User: The target is methylglutaconyl-CoA hydratase from Pseudomonas, possibly just one domain. Where does this 63-residue minibinder sit on it?
Target: MANLADSRELAELMHNLYQLKIPTLAVVQGAAFGGALGLISCCDMAIGTVDAQLCLSEVRIGLAPAVISPFVVQAIGERTARRYALTAERFSGQRAQELGLFAECYAADALEPAVAEWVDTLLLNSPQAMLASKDLLREVGSGVLTPALRRYTENAIARIRVSPEGQEGLRAFLDKRKPAWQEPQA
Starting binder: MKEVKISSKKDGKDEIIIKNIDNHPLVLIYFSDIEEIFEFKLDKDSISELLEVINEIQKEVDK

Predicted structure:
């Protein structure tokens, strides 16, 4: 009963996850096939177990990885994506790390301690600066270094610097104190 | 705070869990044993629920 409207909702999910204005970390345990692999590819970062199993399985049932393909190609490259999409072969979490899909992979019992460390690291950073960095890197990663792109990067840093959070970061550094975003919220 | 679990199997082993860490702008998405072809096991109700969760998180960030 899938139809064009259902495919558009899946595409919207992928788009909205990819465009989410806060950091996203995928944590992969066991298997993640098809659409799940697409969602992982939409996240900013992914980690998982060395024995995790990934697969682009659509061709086994006569389909193709249409909606997820832009995100998968961006995450592991077109040539690699084409191999796995055509073969429908499984690949491990260790292979996923080699391909760049996983930033790191871990033994199963080390995964949750690793998640805690990733979270602690991200929480040290300015939320606005992380968002600006994410937007900037996605914009520059899509194109050629043109004069317009160079001006975009110059304008982006100017805006970040004068923003309330950018000013708080500068003031905290000069005052030798922790910035406000590192303090517990009420 | 926003935590959603999606499972298509009776034993619940095939799950996606979205967690938005309390008081912090970070999202964790756990994937466990998602072996099925996505459109028919991540059915449209599951896709809609995931989309609603992502949209709610974004709405909170925009406040």
């Amino acid at each position: 009963m899938a139809n064009l409207a259902d495919s558009r909702e899946l595409a919207e999910l992928m788009h909205n996850l990819y465009q989410l204005k806060i950091p996203t970390l995928a944590v992969v345990q066991g298997a993640a096939f098809g659409g799940a692999l697409g969602l992982i590819s939409c996240c900013d970062m992914a980690i998982g177990t060395v024995d995790a199993q990934l697969c682009l399985s659509e061709v086994r049932i006569g389909l193709a990885p249409a909606v997820i393909s832009p995100f998968v190609v961006q995450a592991i490259g077109e040539r690699t994506a084409r191999r796995y999409a055509l073969t429908a072969e499984r690949f491990s979490g260790q292979r996923a790390q080699e391909l760049g899909l996983f930033a790191e992979c871990y033994a199963a019992d080390a995964l949750e301690p690793a998640v805690a460390e990733w979270v602690d690291t991200l929480l040290l950073n300015s939320p606005q600066a992380m968002l600006a960095s994410k937007d900037l890197l996605r914009e520059v990663g899509s194109g050629v270094l043109t004069p317009a792109l160079r001006r975009y990067t110059e304008n982006a840093i100017a805006r970040i610097r004068v923003s309330p959070e950018g000013q708080e970061g500068l003031r905290a550094f000069l005052d030798k104190r922790k910035p406000a975003w590192q303090e517990p919220q009420a | 705070m926003k935590e959603v679990k999606i499972s298509s199997k009776k034993d619940g082993k095939d799950e996606i869990i979205i967690k938005n860490i309390d008081n912090h702008p970070l999202v964790l998405i756990y994937f466990s044993d998602i072996e099925e072809i996505f459109e028919f096991k991540l059915d449209k109700d599951s896709i809609s629920e995931l989309l609603e969760v992502i949209n709610e998180i974004q709405k909170e960030v925009d406040k």

Advisor: Its third strand pairs with the target's strand around Leu25 to Gln29, while its helix lies along the target's helix from Glu9 to Gln19. All structures and binding effects here are computed, and none has been tested experimentally.

User: What's the verdict on F31L, E36D and V61N together?

Advisor: Neutral: predicted binding is essentially unchanged. In the binder's strand, Leu31 keeps phenylalanine's backbone hydrogen bonds and its contact with target Ile40, but loses Ala26, Ala36 and Leu39. Asp36 remains peripheral, and Asn61 still meets target Ile22. The starting design remains the template for further substitutions.

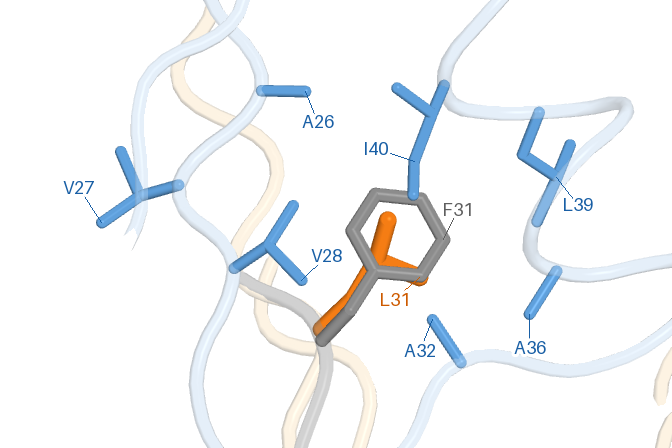
F31L near target Ala36, Leu39 and Ile40, with the old side chain gray, the new orange and the target blue. Throughout, dashed lines are the polar contacts of just the one model drawn; a bond that most other predictions lack is treated as absent in the text.

User: With N23M, Y30F and L50Q, would the complex be more or less stable?

Advisor: About equally stable, as modelled. Lacking a hydroxyl, Phe30 loses the hydrogen bond to target Glu112 but touches Val115. Gln50 still rests against target Leu13, and Met23 has no steady partner.

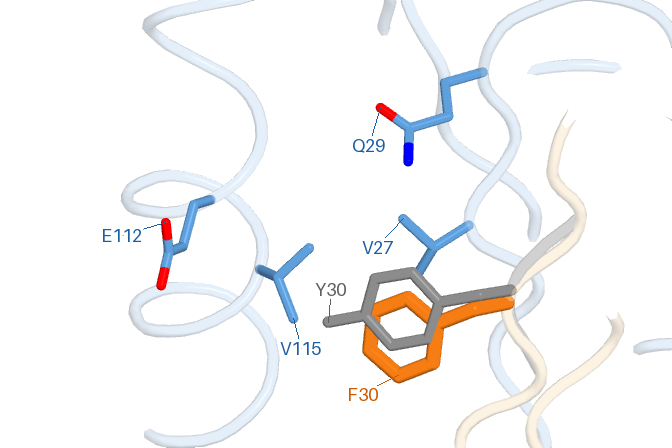
Y30F beside target Val27, Glu112 and Val115.

User: Do L26G, S32A and F38V compromise binding?

Advisor: No, this mutant is predicted to match the template. Gly26 gives up packing against target Pro23, Val119 and Leu122; the other two positions had only glancing contacts. A new salt bridge from binder Lys44 to target Asp6 may compensate.

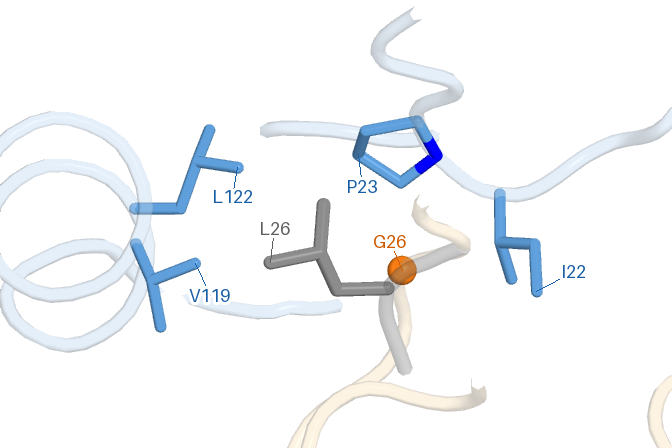
L26G near target Pro23, Val119 and Leu122.

User: Are V27S, I34Y and E35F deleterious?

Advisor: No, they are predicted to be neutral together. Ser27 loses contact with target Ile22 but preserves strand pairing. The two aromatic loop residues only graze target Ala31, and position 34 loses its backbone bonds, while binder Glu36 gains a salt bridge to target Arg90.

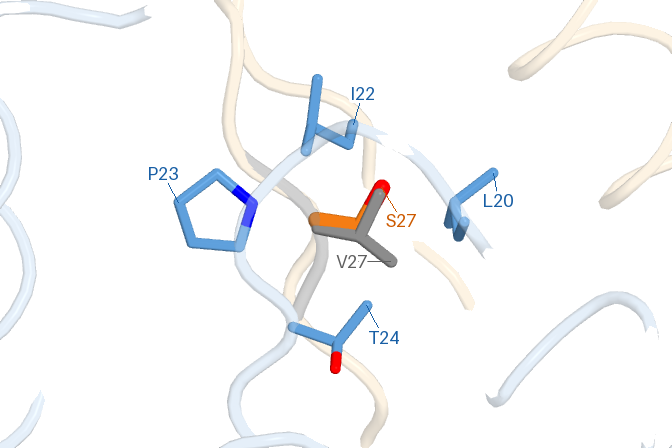
V27S beside target Ile22 and Pro23.

User: Is complex formation favoured or disfavoured by L26F?

Advisor: Favoured, by prediction, and this becomes the template. Phe26 keeps leucine's contacts with target Pro23, Val119 and Leu122 and adds Leu123. The ring plausibly covers this hydrophobic patch better, although the glycine mutant's tolerance suggests size is not everything.

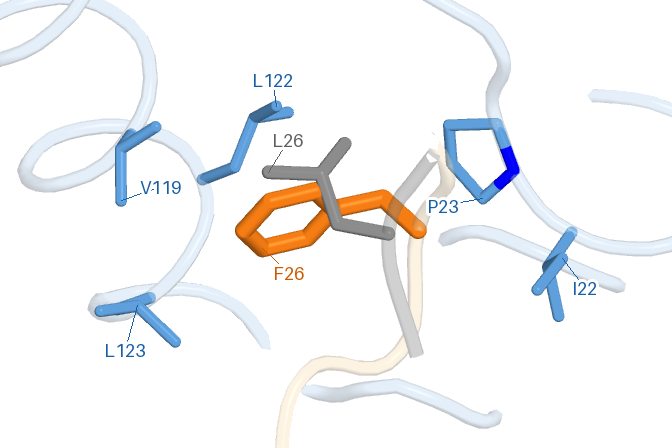
L26F against target Pro23, Val119, Leu122 and Leu123.

User: What's the verdict on P25R, L50M and V53F?

Advisor: Favourable: predicted binding improves, and all three carry forward. Arg25 keeps proline's contact with target Pro127, packs against Leu123, and hydrogen-bonds to the backbone of Leu123 and Trp181. In the binder's helix, Met50 still touches target Leu13 and Phe53 makes no lasting contact. Arginine's long reach and hydrogen-bond donors are the likeliest explanation, though it is not tested alone.

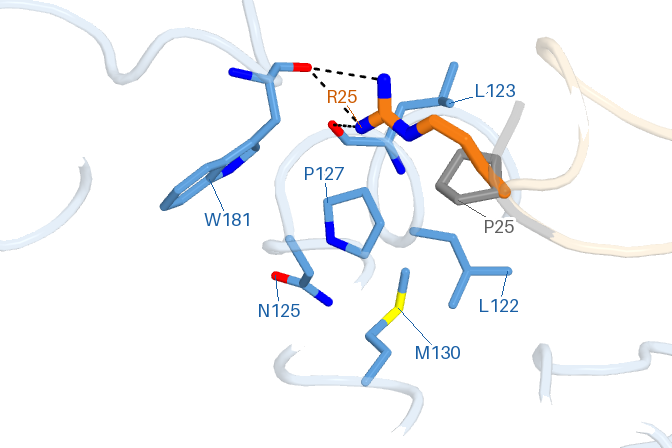
P25R near target Leu123, Pro127 and Trp181.

User: Would I29V make the complex more or less stable?

Advisor: About equally stable in the prediction. The shorter valine loses target Leu17 but keeps Cys43 and the backbone bonds to Leu25 and Val27. Both side chains are branched and suit a strand.

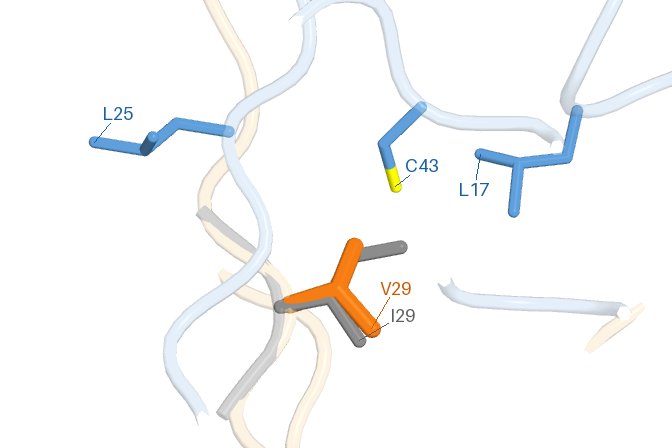
I29V among target Leu17, Leu25 and Cys43.

User: Do D33Q, E35P and E36D compromise binding?

Advisor: No, modelled binding matches the template's. Gln33 keeps the backbone bond to target Gln29 but loses aspartate's bond to Ala31. Loop positions 35 and 36 contribute little contact before or after.

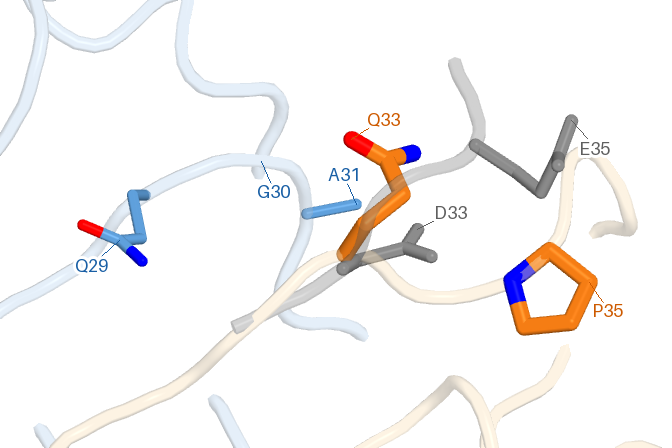
D33Q and E35P near target Gln29 and Ala31.

User: Is E39D deleterious?

Advisor: No, it is expected to be neutral. The loop glutamate only brushes target Phe33 and Ser57, so shortening it probably sacrifices little.

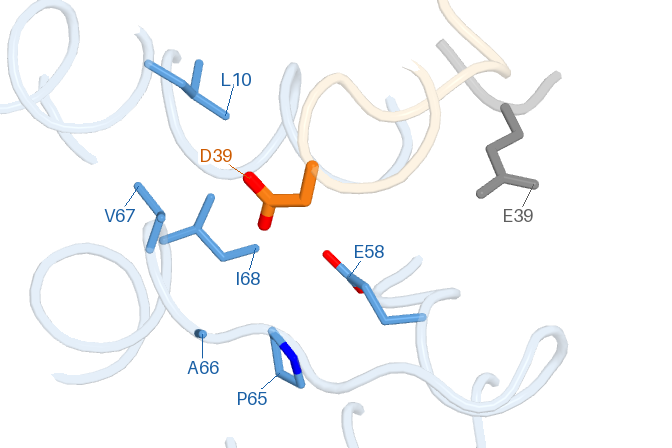
E39D with target Glu58, Pro65 and Ala66, the old binder overlaid on the new pose.

User: Do D33T and L51M favour or disfavour complex formation?

Advisor: Neither, according to the prediction. Thr33 adds packing and a backbone bond with target Ala31, while helical Met51 keeps Glu12 and Leu13 but loses Glu9 and Asn16. Gains and losses may cancel.

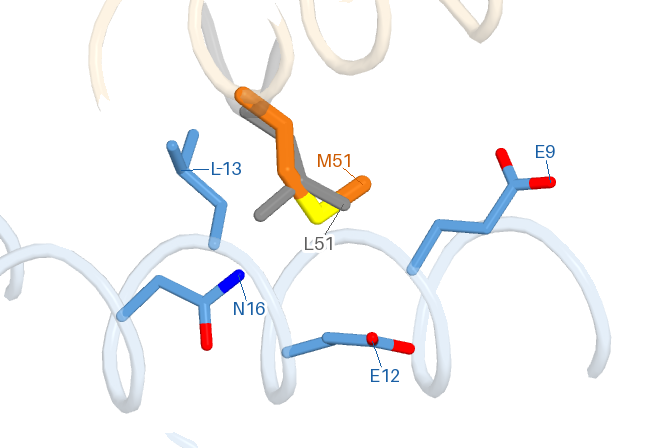
L51M facing target Glu9, Glu12, Leu13 and Asn16.

User: What's the verdict on F26M, Y30H and D43S?

Advisor: Neutral, with predicted binding about the same. Flexible, nonpolar Met26 reaches the same target residues as phenylalanine. His30 still lies against target Val27, and position 43 stays out of steady contact.

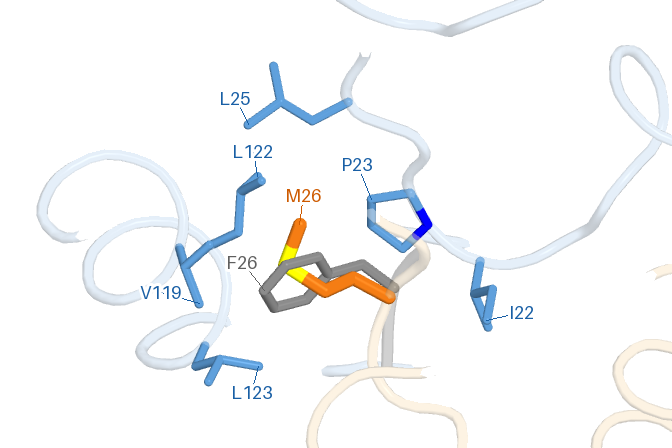
F26M against target Pro23, Val119, Leu122 and Leu123.

User: Would D22A and I47N leave the complex more or less stable?

Advisor: About equally stable, as computed. Ala22 loosens contact with target Leu123, as helical Asn47 does with Glu9, Leu10 and Leu13. Binder Arg25 gains a bond to target Asn125's backbone, possibly offsetting this.

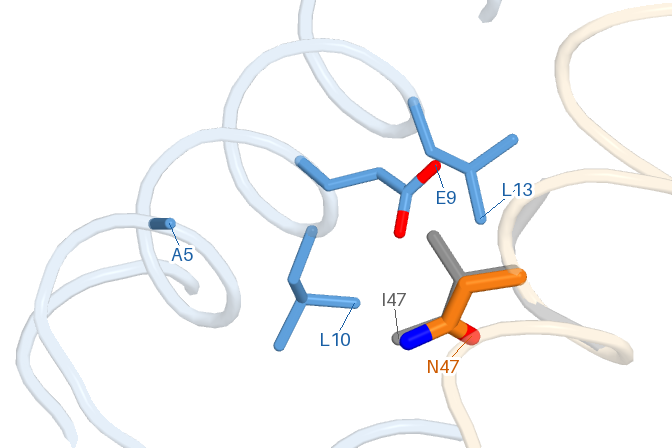
I47N near target Glu9, Leu10 and Leu13.

User: Do I34V and L42K compromise binding?

Advisor: No, they are a predicted improvement and enter the template. Ile34 had drifted out of contact; Val34 restores backbone bonds to target Ala31 and Phe33 and packing on Ala36. Lys42 loses leucine's faint contacts, while binder Tyr30 regains its bond to target Glu112. The loop seems better seated, but neither substitution can be credited alone.

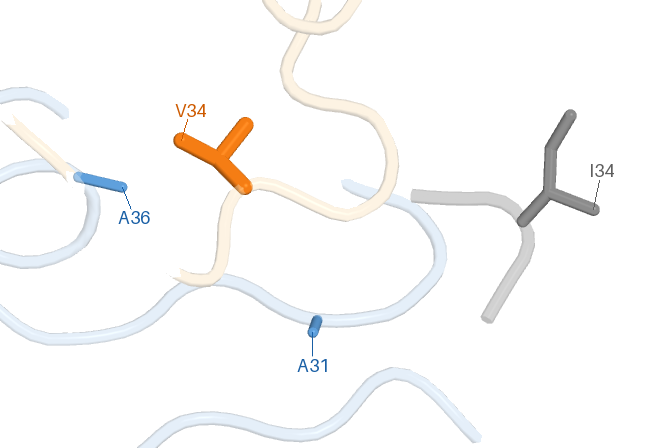
I34V beside target Ala31 and Ala36, the old binder overlaid on the new pose.

User: Are F26N, V27A and L51R deleterious?

Advisor: No, their combined effect is predicted to be neutral. Asn26 retains only target Leu122, and Ala27 loses Leu20 while staying paired. Arg51 trades contact with target Asn16 for a salt bridge to Glu9, which may make up for the lost hydrophobic packing.

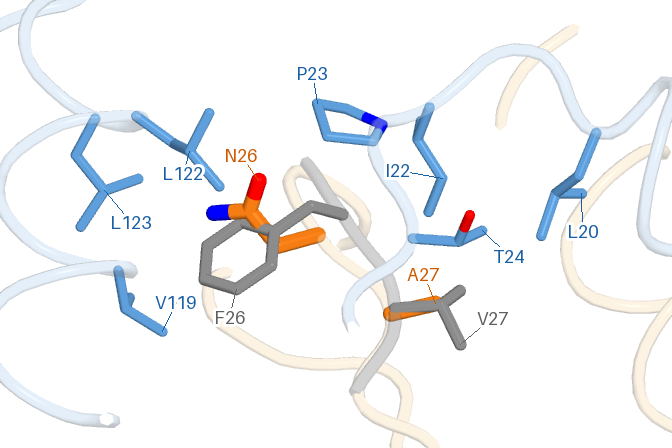
V27A and F26N near target Leu20, Ile22 and Leu122.

User: Is complex formation favoured or disfavoured by I29P and F31L?

Advisor: Strongly disfavoured in the prediction. The binder shifts, both positions lose their backbone bonds to the target strand, and Leu31 has no steady contact. Proline lacks the amide hydrogen needed for pairing, making it the likelier cause, especially since F31L was tolerated in an earlier mutant.

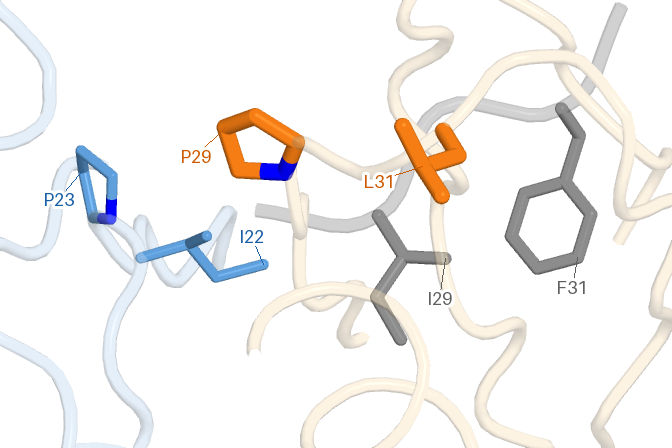
F31L and I29P with target Ile22 and Pro23, the old binder overlaid on the new pose.

User: Which design is best overall?

Advisor: The template carrying P25R, L26F, I34V, L42K, L50M and V53F. It is predicted to bind far better than the start, with a confidently modelled interface.
Final binder: MKEVKISSKKDGKDEIIIKNIDNHRFVLIYFSDVEEIFEFKKDKDSISEMLEFINEIQKEVDK

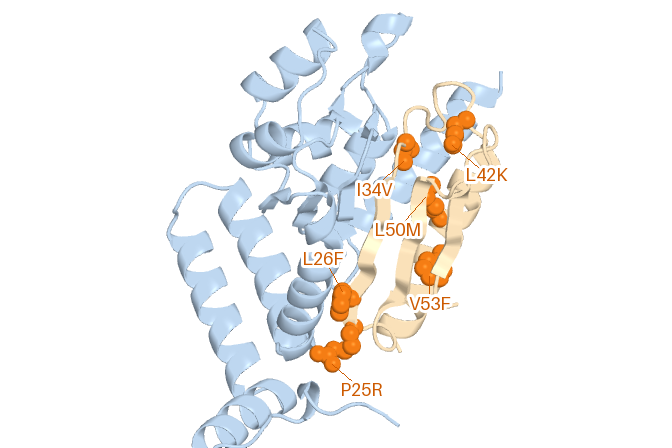
The final complex, with the target pale blue, the binder pale orange and substituted side chains as orange spheres.

User: What does this target want from a binder?

Advisor: The predictions favour unbroken backbone pairing through binder positions 27, 29 and 31, continuing into the loop at 33 and 34. Hydrophobic side chains suit that strand, with valine or isoleucine at 29, and valine fits at 34. Position 26 suits phenylalanine or methionine against target Val119, Leu122 and Leu123, and Arg25 reaches the neighbouring backbone. On the binder's helix, nonpolar residues at 47, 50, 51 and 54 cover the target's face around Leu13, though some polar replacements are tolerated. Loop positions 36, 39 and 43 appear permissive. The main thing to avoid is disrupting the paired strand, particularly with proline at 29.